# Mutational analysis of a minibinder against a DUF2187 protein

The target is a DUF2187 domain-containing protein from Planococcaceae.

Target sequence: MKSYRVEFCFDQGNTIVHEIKAVDKASVLSNIPTNGTFEFTNEKTGNIYRITVNLVKYILVSELEAE

Starting binder: MKLYKIEAKDGWILIDLPDGSLLIVLAANAKSVTYRNAKEGKIERGIIETTLKSGEKIIVILDFVYDKKDDALNITIWFEEQPNEKRTFKLLLN

In silico complex, binder last:
Amino acid sequence: MKSYRVEFCFDQGNTIVHEIKAVDKASVLSNIPTNGTFEFTNEKTGNIYRITVNLVKYILVSELEAE
Amino acid sequence: MKLYKIEAKDGWILIDLPDGSLLIVLAANAKSVTYRNAKEGKIERGIIETTLKSGEKIIVILDFVYDKKDDALNITIWFEEQPNEKRTFKLLLN
Repeated sequence: MKSYRVEFCFDQGNTIVHEIKAVDKASVLSNIPTNGTFEFTNEKTGNIYRITVNLVKYILVSELEAE
Repeated sequence: MKLYKIEAKDGWILIDLPDGSLLIVLAANAKSVTYRNAKEGKIERGIIETTLKSGEKIIVILDFVYDKKDDALNITIWFEEQPNEKRTFKLLLN
């Protein structure tokens, strides 16, 4: 399992950052629906986010360095 | 020479960046009403600026043109530094 930084970018530079553990970048994409909404909890803060996918301008996925 | 891979899949435009990052663009759903209201033939431009792990800035340009006949967005995408390597995709808006 690798850790991926997933940045959801909205209008005006508003972003939400989520960390997803997956085997590869393609697996990260399969966790994100192409329509509707999805929810996740930031494990570090406990905050719950509901993302309306069609409001997202773009998503950036990058691999985080392993420790 | 930089190698970029751009593809359209399931309502996404997927752009593999040289540092292994994946840039994903969902242009159709979030902006579909705005683009349908635009005058036919008018180009709406999106600009995405991101920074590779090396510190290099990558600028991706997207031109959206509404196709009233097909109720679709024609999206032309290229990297600013490679203006001769444009690619066009059609996304249906239902």

All interfaces are model-generated, and their effects on binding are predicted, not measured.

## S21P

In the starting binder, which is the current lead, strand residue S21 rests against target S62. The mutant is predicted to bind worse, and no reliable complex emerges. Proline may distort the strand just before binder L22, whose backbone pairs with target V61.

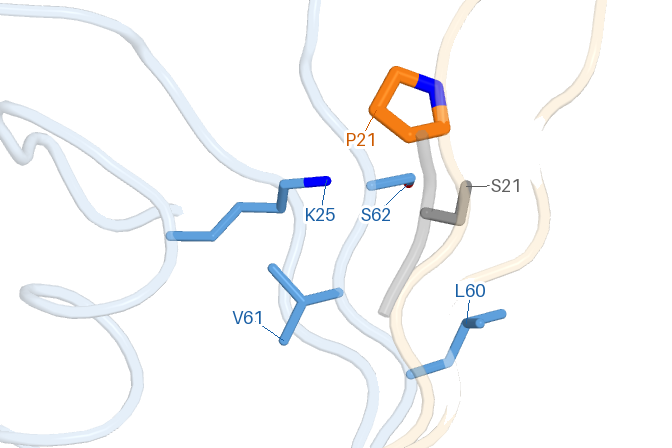
S21P near target K25, V61 and S62, with the old side chain gray, the new one orange and target residues blue. In every panel, a dashed line is a polar contact in that particular model; the text counts only contacts that most of the models share.

## L23M + L26Y

On the same strand, L23 packs against target Y58 and L60, and L26 against target V53. Predicted affinity is essentially unchanged, so neither mutation is kept. M23 retains both partners, suggesting that another flexible hydrophobic residue fits, while Y26 only grazes target T34.

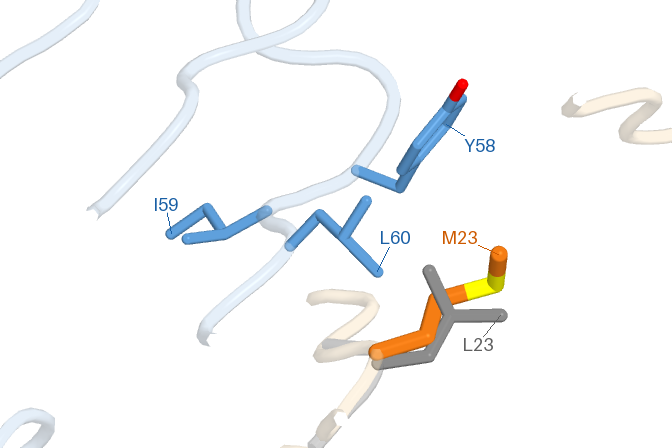
L23M beside target Y58, I59 and L60.

## I24Y + E49M

Binder I24 contacts target L29 and I59 and pairs with the I59 backbone; E49 brushes target Y58. The combination is expected to hurt, and its placement is uncertain. Tyrosine may be too bulky for position 24, though E49M could contribute.

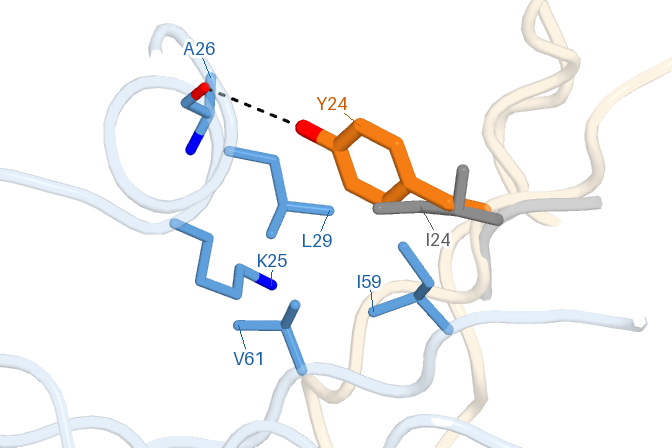
I24Y with target L29, I59 and V61.

## V25D + N29Q

Strand residue V25 lightly touches target K57 and Y58, and loop residue N29 lies against target N54. This mutant underperforms in silico, with no dependable binding mode. Aspartate favors strands less than valine does, which may weaken the pairing edge.

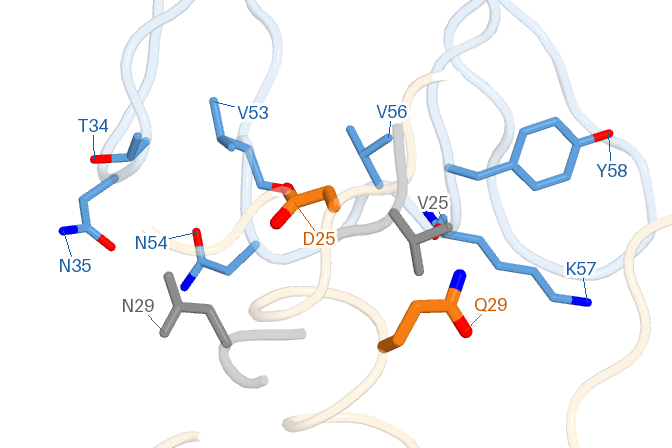
V25D + N29Q overlaid on the earlier pose, near target N54, K57 and Y58.

## W12H + G20Y + K31Y + K53S

W12 covers target L29, I32, T34 and I59. G20 hydrogen-bonds through its backbone to target K25, K53 bonds to the target E63 backbone, and K31 has no stable partner. Together the mutations are predicted to diminish binding, and the complex is poorly defined. A smaller, more polar histidine may cover the hydrophobic patch badly, but its effect is not isolated.

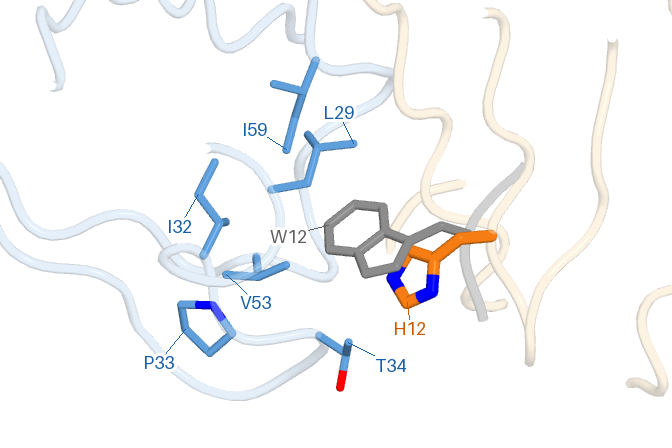
W12H facing target L29, I32, T34 and I59.

## L17F + E81N

Strand residue L17 barely reaches target L60, and loop residue E81 makes no lasting contact. The mutant is predicted to bind better and becomes the current lead. Neither new side chain steadily engages the target, so the benefit may be indirect: binder T50 now packs against and hydrogen-bonds to target Y58, and L26 reaches target V56.

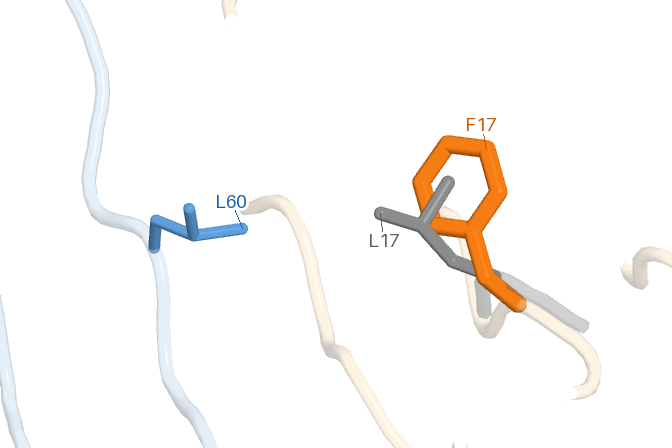
L17F near target L60.

## L26M + A28S

L26 now sits against target V53, V56 and I59, while loop residue A28 skims target N54. The pair is predicted to boost binding and is carried forward. M26 contacts target V56, K57 and I59 and adds a backbone bond to K57. S28 has no steady partner, but binder N29 gains a bond to the target V53 backbone. Extended strand pairing may explain the gain.

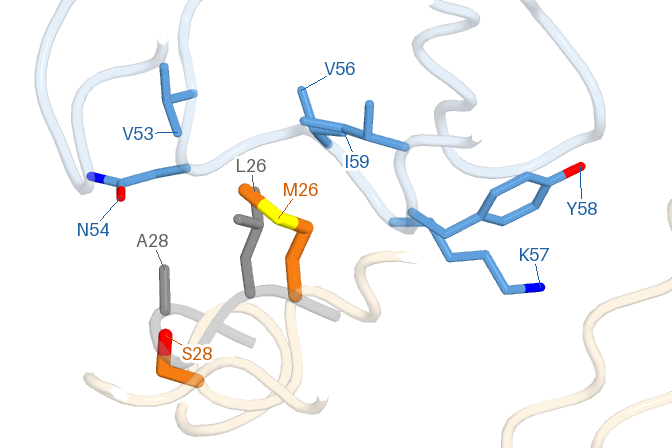
L26M + A28S with target V53, N54, V56, K57 and I59.

## L23S + N29Y

L23 lies on target Y58 and L60; N29 touches target N54 and bonds to the V53 and V56 backbones. Predicted affinity is far lower. The binder shifts, with S23 bonding to target K25 and V61, and Y29 contacting target D11, V56 and K57. These contacts apparently cannot offset the lost hydrophobic packing at position 23 and the broken salt bridge between binder D16 and target K25.

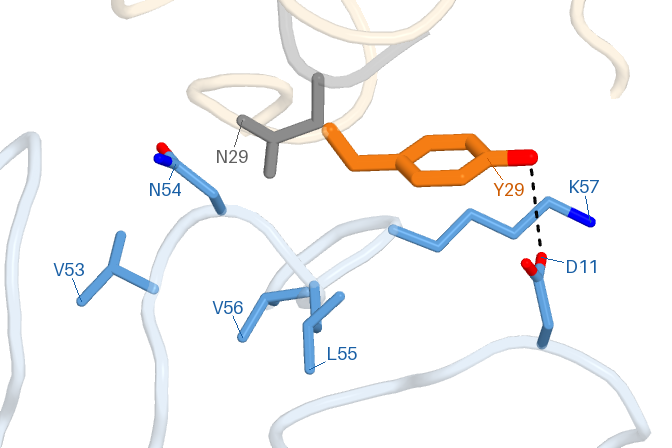
N29Y among target D11, N54, V56 and K57.

## W12F + N29R

W12 spans target L29, I32, P33 and T34, and N29 holds the target's V53–V56 segment. The mutant performs about equally in silico, and the lead stays. F12 keeps only target L29 and T34, while R29 trades its backbone bonds for a salt bridge to target D11. Gains and losses may cancel.

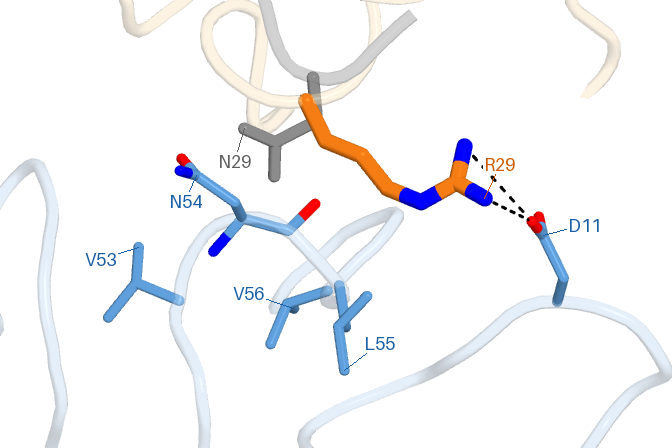
N29R near target D11, N54 and L55.

## L14F + D16E + M26Y + I48L

L14 grazes target L29, D16 forms a salt bridge with target K25, M26 contacts target V56, K57 and I59, and I48 meets target Y58. This set is expected to hurt severely and yields no credible complex. Two added rings may crowd the interface, although Y26 was tolerated alongside L23M.

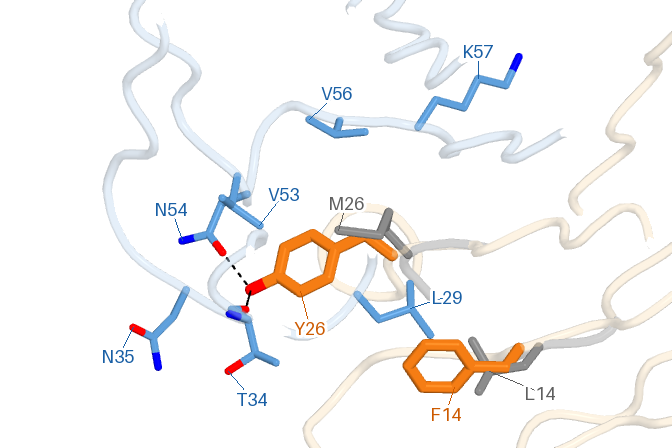
L14F + M26Y near target L29, V53, V56 and K57.

## N29D

Binder N29 bonds to the backbones of target V53 and V56 and packs against N54. This single mutation is predicted to diminish binding. D29 keeps only the N54 contact, probably because its carboxylate cannot donate hydrogen bonds as the amide does. Nearby target D11 may also disfavor a negative charge.

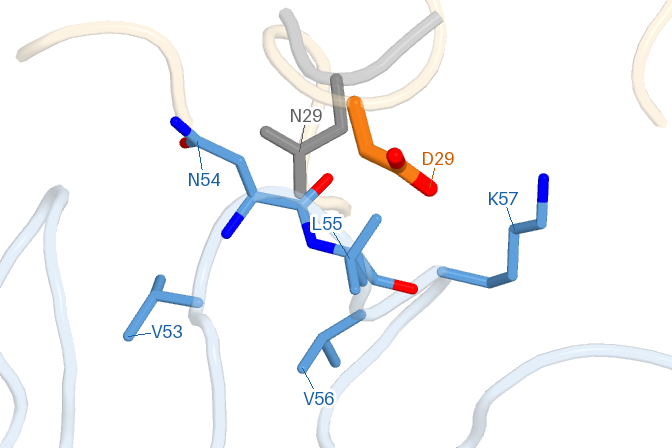
N29D beside target V53, N54 and V56.

## K9R + T50I + F79V + N81E

Of these binder residues, only T50 steadily touches the target, at Y58. The mutant outperforms the current lead in silico and replaces it. In a shifted pose, V79 and E81 pack against target Y58, and E81 also hydrogen-bonds to it and forms a salt bridge with target K57. R9 and I50 make little or no contact, and M26 loses its backbone bond. The new cluster plausibly drives the gain, but E81 made no such contacts in the starting binder, so its value seems to depend on the pose.

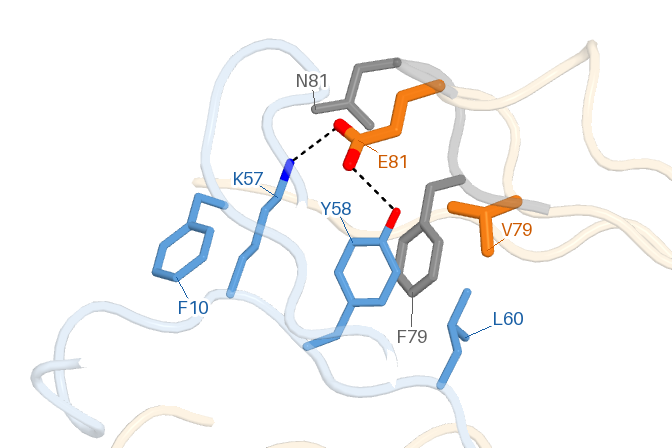
F79V + N81E near target K57, Y58 and L60, with the old binder overlaid on the new pose.

## W12F + L23Y + V25T + Q82W

W12 contacts target I32, T34 and I59, L23 contacts target Y58 and L60, V25 brushes target K57 and Y58, and Q82 hydrogen-bonds to Y58. The mutant is predicted to bind much worse, without a trustworthy pose. Since F12 was tolerated alongside N29R, crowding around target Y58 is a plausible cause.

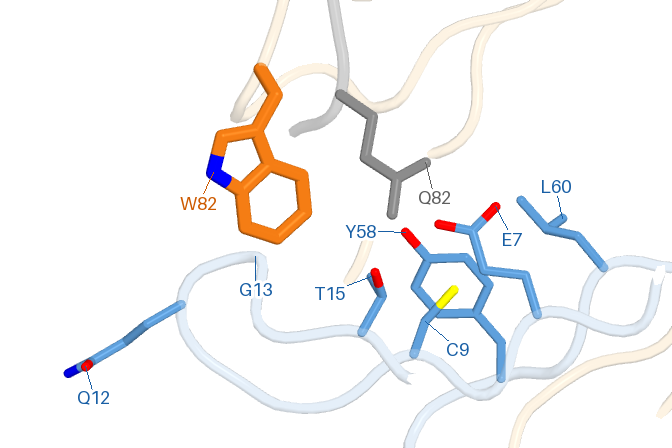
Q82W overlaid on the earlier pose, near target E7, C9, Y58 and L60.

## W12L + I58Q

W12 rests on target I32, T34 and I59, and binder strand residue I58 on target K57 and Y58. Predicted affinity falls sharply. The pose moves, L12 reaches only target L29 and T34, and Q58 disengages. Shrinking one hydrophobic side chain and making another polar probably loosens two patches at once.

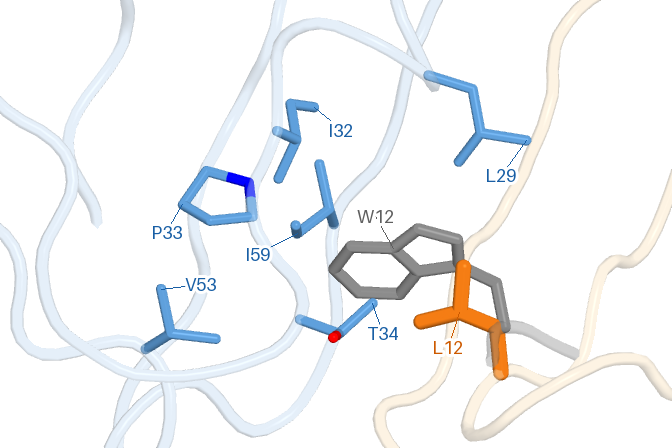
W12L facing target L29, I32, T34 and I59.

## M26L

In the current lead, M26 packs against target T34, V53 and N54. Restoring leucine is expected to help, and the mutation is retained. L26 has the same partners, but binder I24 regains target I59, and binder E85 no longer lies close to the like-charged target E7. Leucine may suit the shifted pose better, although methionine was part of an earlier gain.

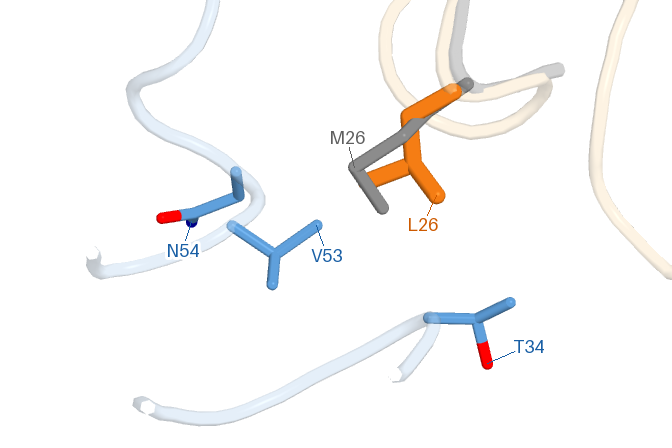
M26L with target T34, V53 and N54.

## S28A + K57R

Binder S28 has no stable contact, and binder K57 only skims the target's own K57. Predicted binding holds level, so the lead is unchanged. A28 and R57 remain just as peripheral, which likely explains the neutral result.

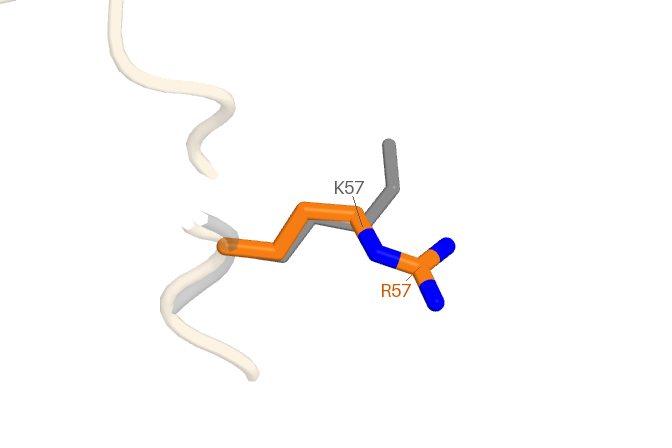
Binder K57R, with no target residue close enough to be drawn.

## L26P + V79F

L26 lies against target T34, V53 and N54, and V79 against target Y58. The pair underperforms badly in silico. P26 makes only glancing contacts, and although F79 still meets target Y58, binder E81 loses its hold on that residue. Proline may disrupt the strand, and the larger ring may displace E81.

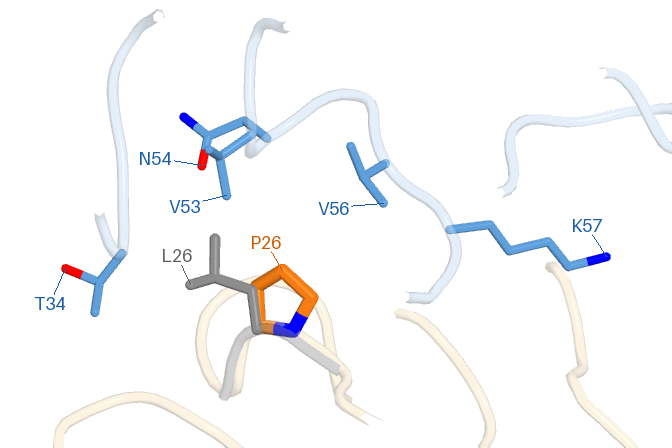
L26P near target T34, V53, V56 and K57.

## L22K + E81Q

L22 packs against target K25 and V61, while E81 engages target K57 and Y58. The mutant is predicted to bind worse. K22 keeps its backbone bond to V61 but loses the packing, and the bridge from binder D16 to target K25 disappears, perhaps because another positive charge is nearby. Neutral Q81 cannot form a salt bridge and barely reaches its former partners.

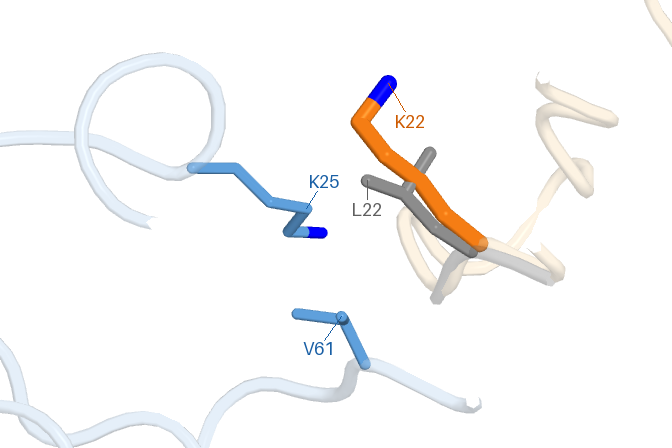
L22K beside target K25 and V61.

## Final design

The best design is the lead obtained with M26L. It differs from the start by K9R + L17F + A28S + T50I + F79V, is predicted to bind far better, and has a confidently modelled interface.

Final binder: MKLYKIEARDGWILIDFPDGSLLIVLASNAKSVTYRNAKEGKIERGIIEITLKSGEKIIVILDFVYDKKDDALNITIWVEEQPNEKRTFKLLLN

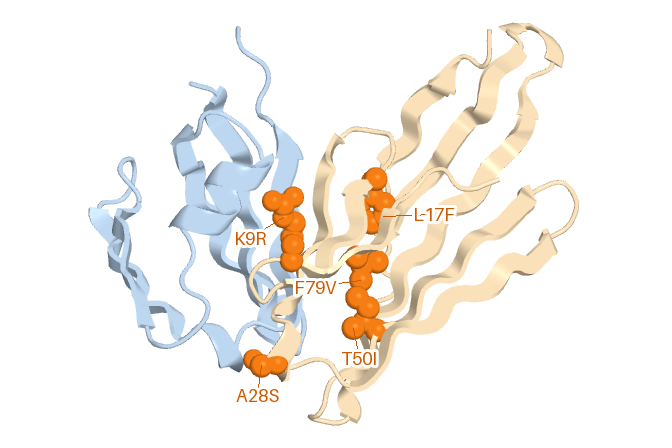
The final complex, with the target pale blue, the binder pale orange and side chains that differ from the start as orange spheres.

## What the target favors

The predictions favor a binder strand that pairs, through L22 and I24, with the backbones of target V61 and I59. Positions 22–26 suit aliphatic side chains, with leucine preferred over methionine at 26 in the final pose. Binder W12 and L14 add hydrophobic cover around target L29; phenylalanine at 12 was tolerated in one combination.

Target Y58 is a second focus, surrounded by binder L23, V25, I58 and V79 and hydrogen-bonded by E81 and Q82. Acidic binder residues complement the target's lysines: D16 meets K25, and E56 and E81 meet K57. Binder position 29 favors a hydrogen-bond donor such as asparagine over aspartate.

The predictions argue against proline in the pairing strand, polar replacements for its hydrophobic residues, and added aromatic bulk around target Y58. Most of these cautions come from combined mutations, so individual contributions remain uncertain.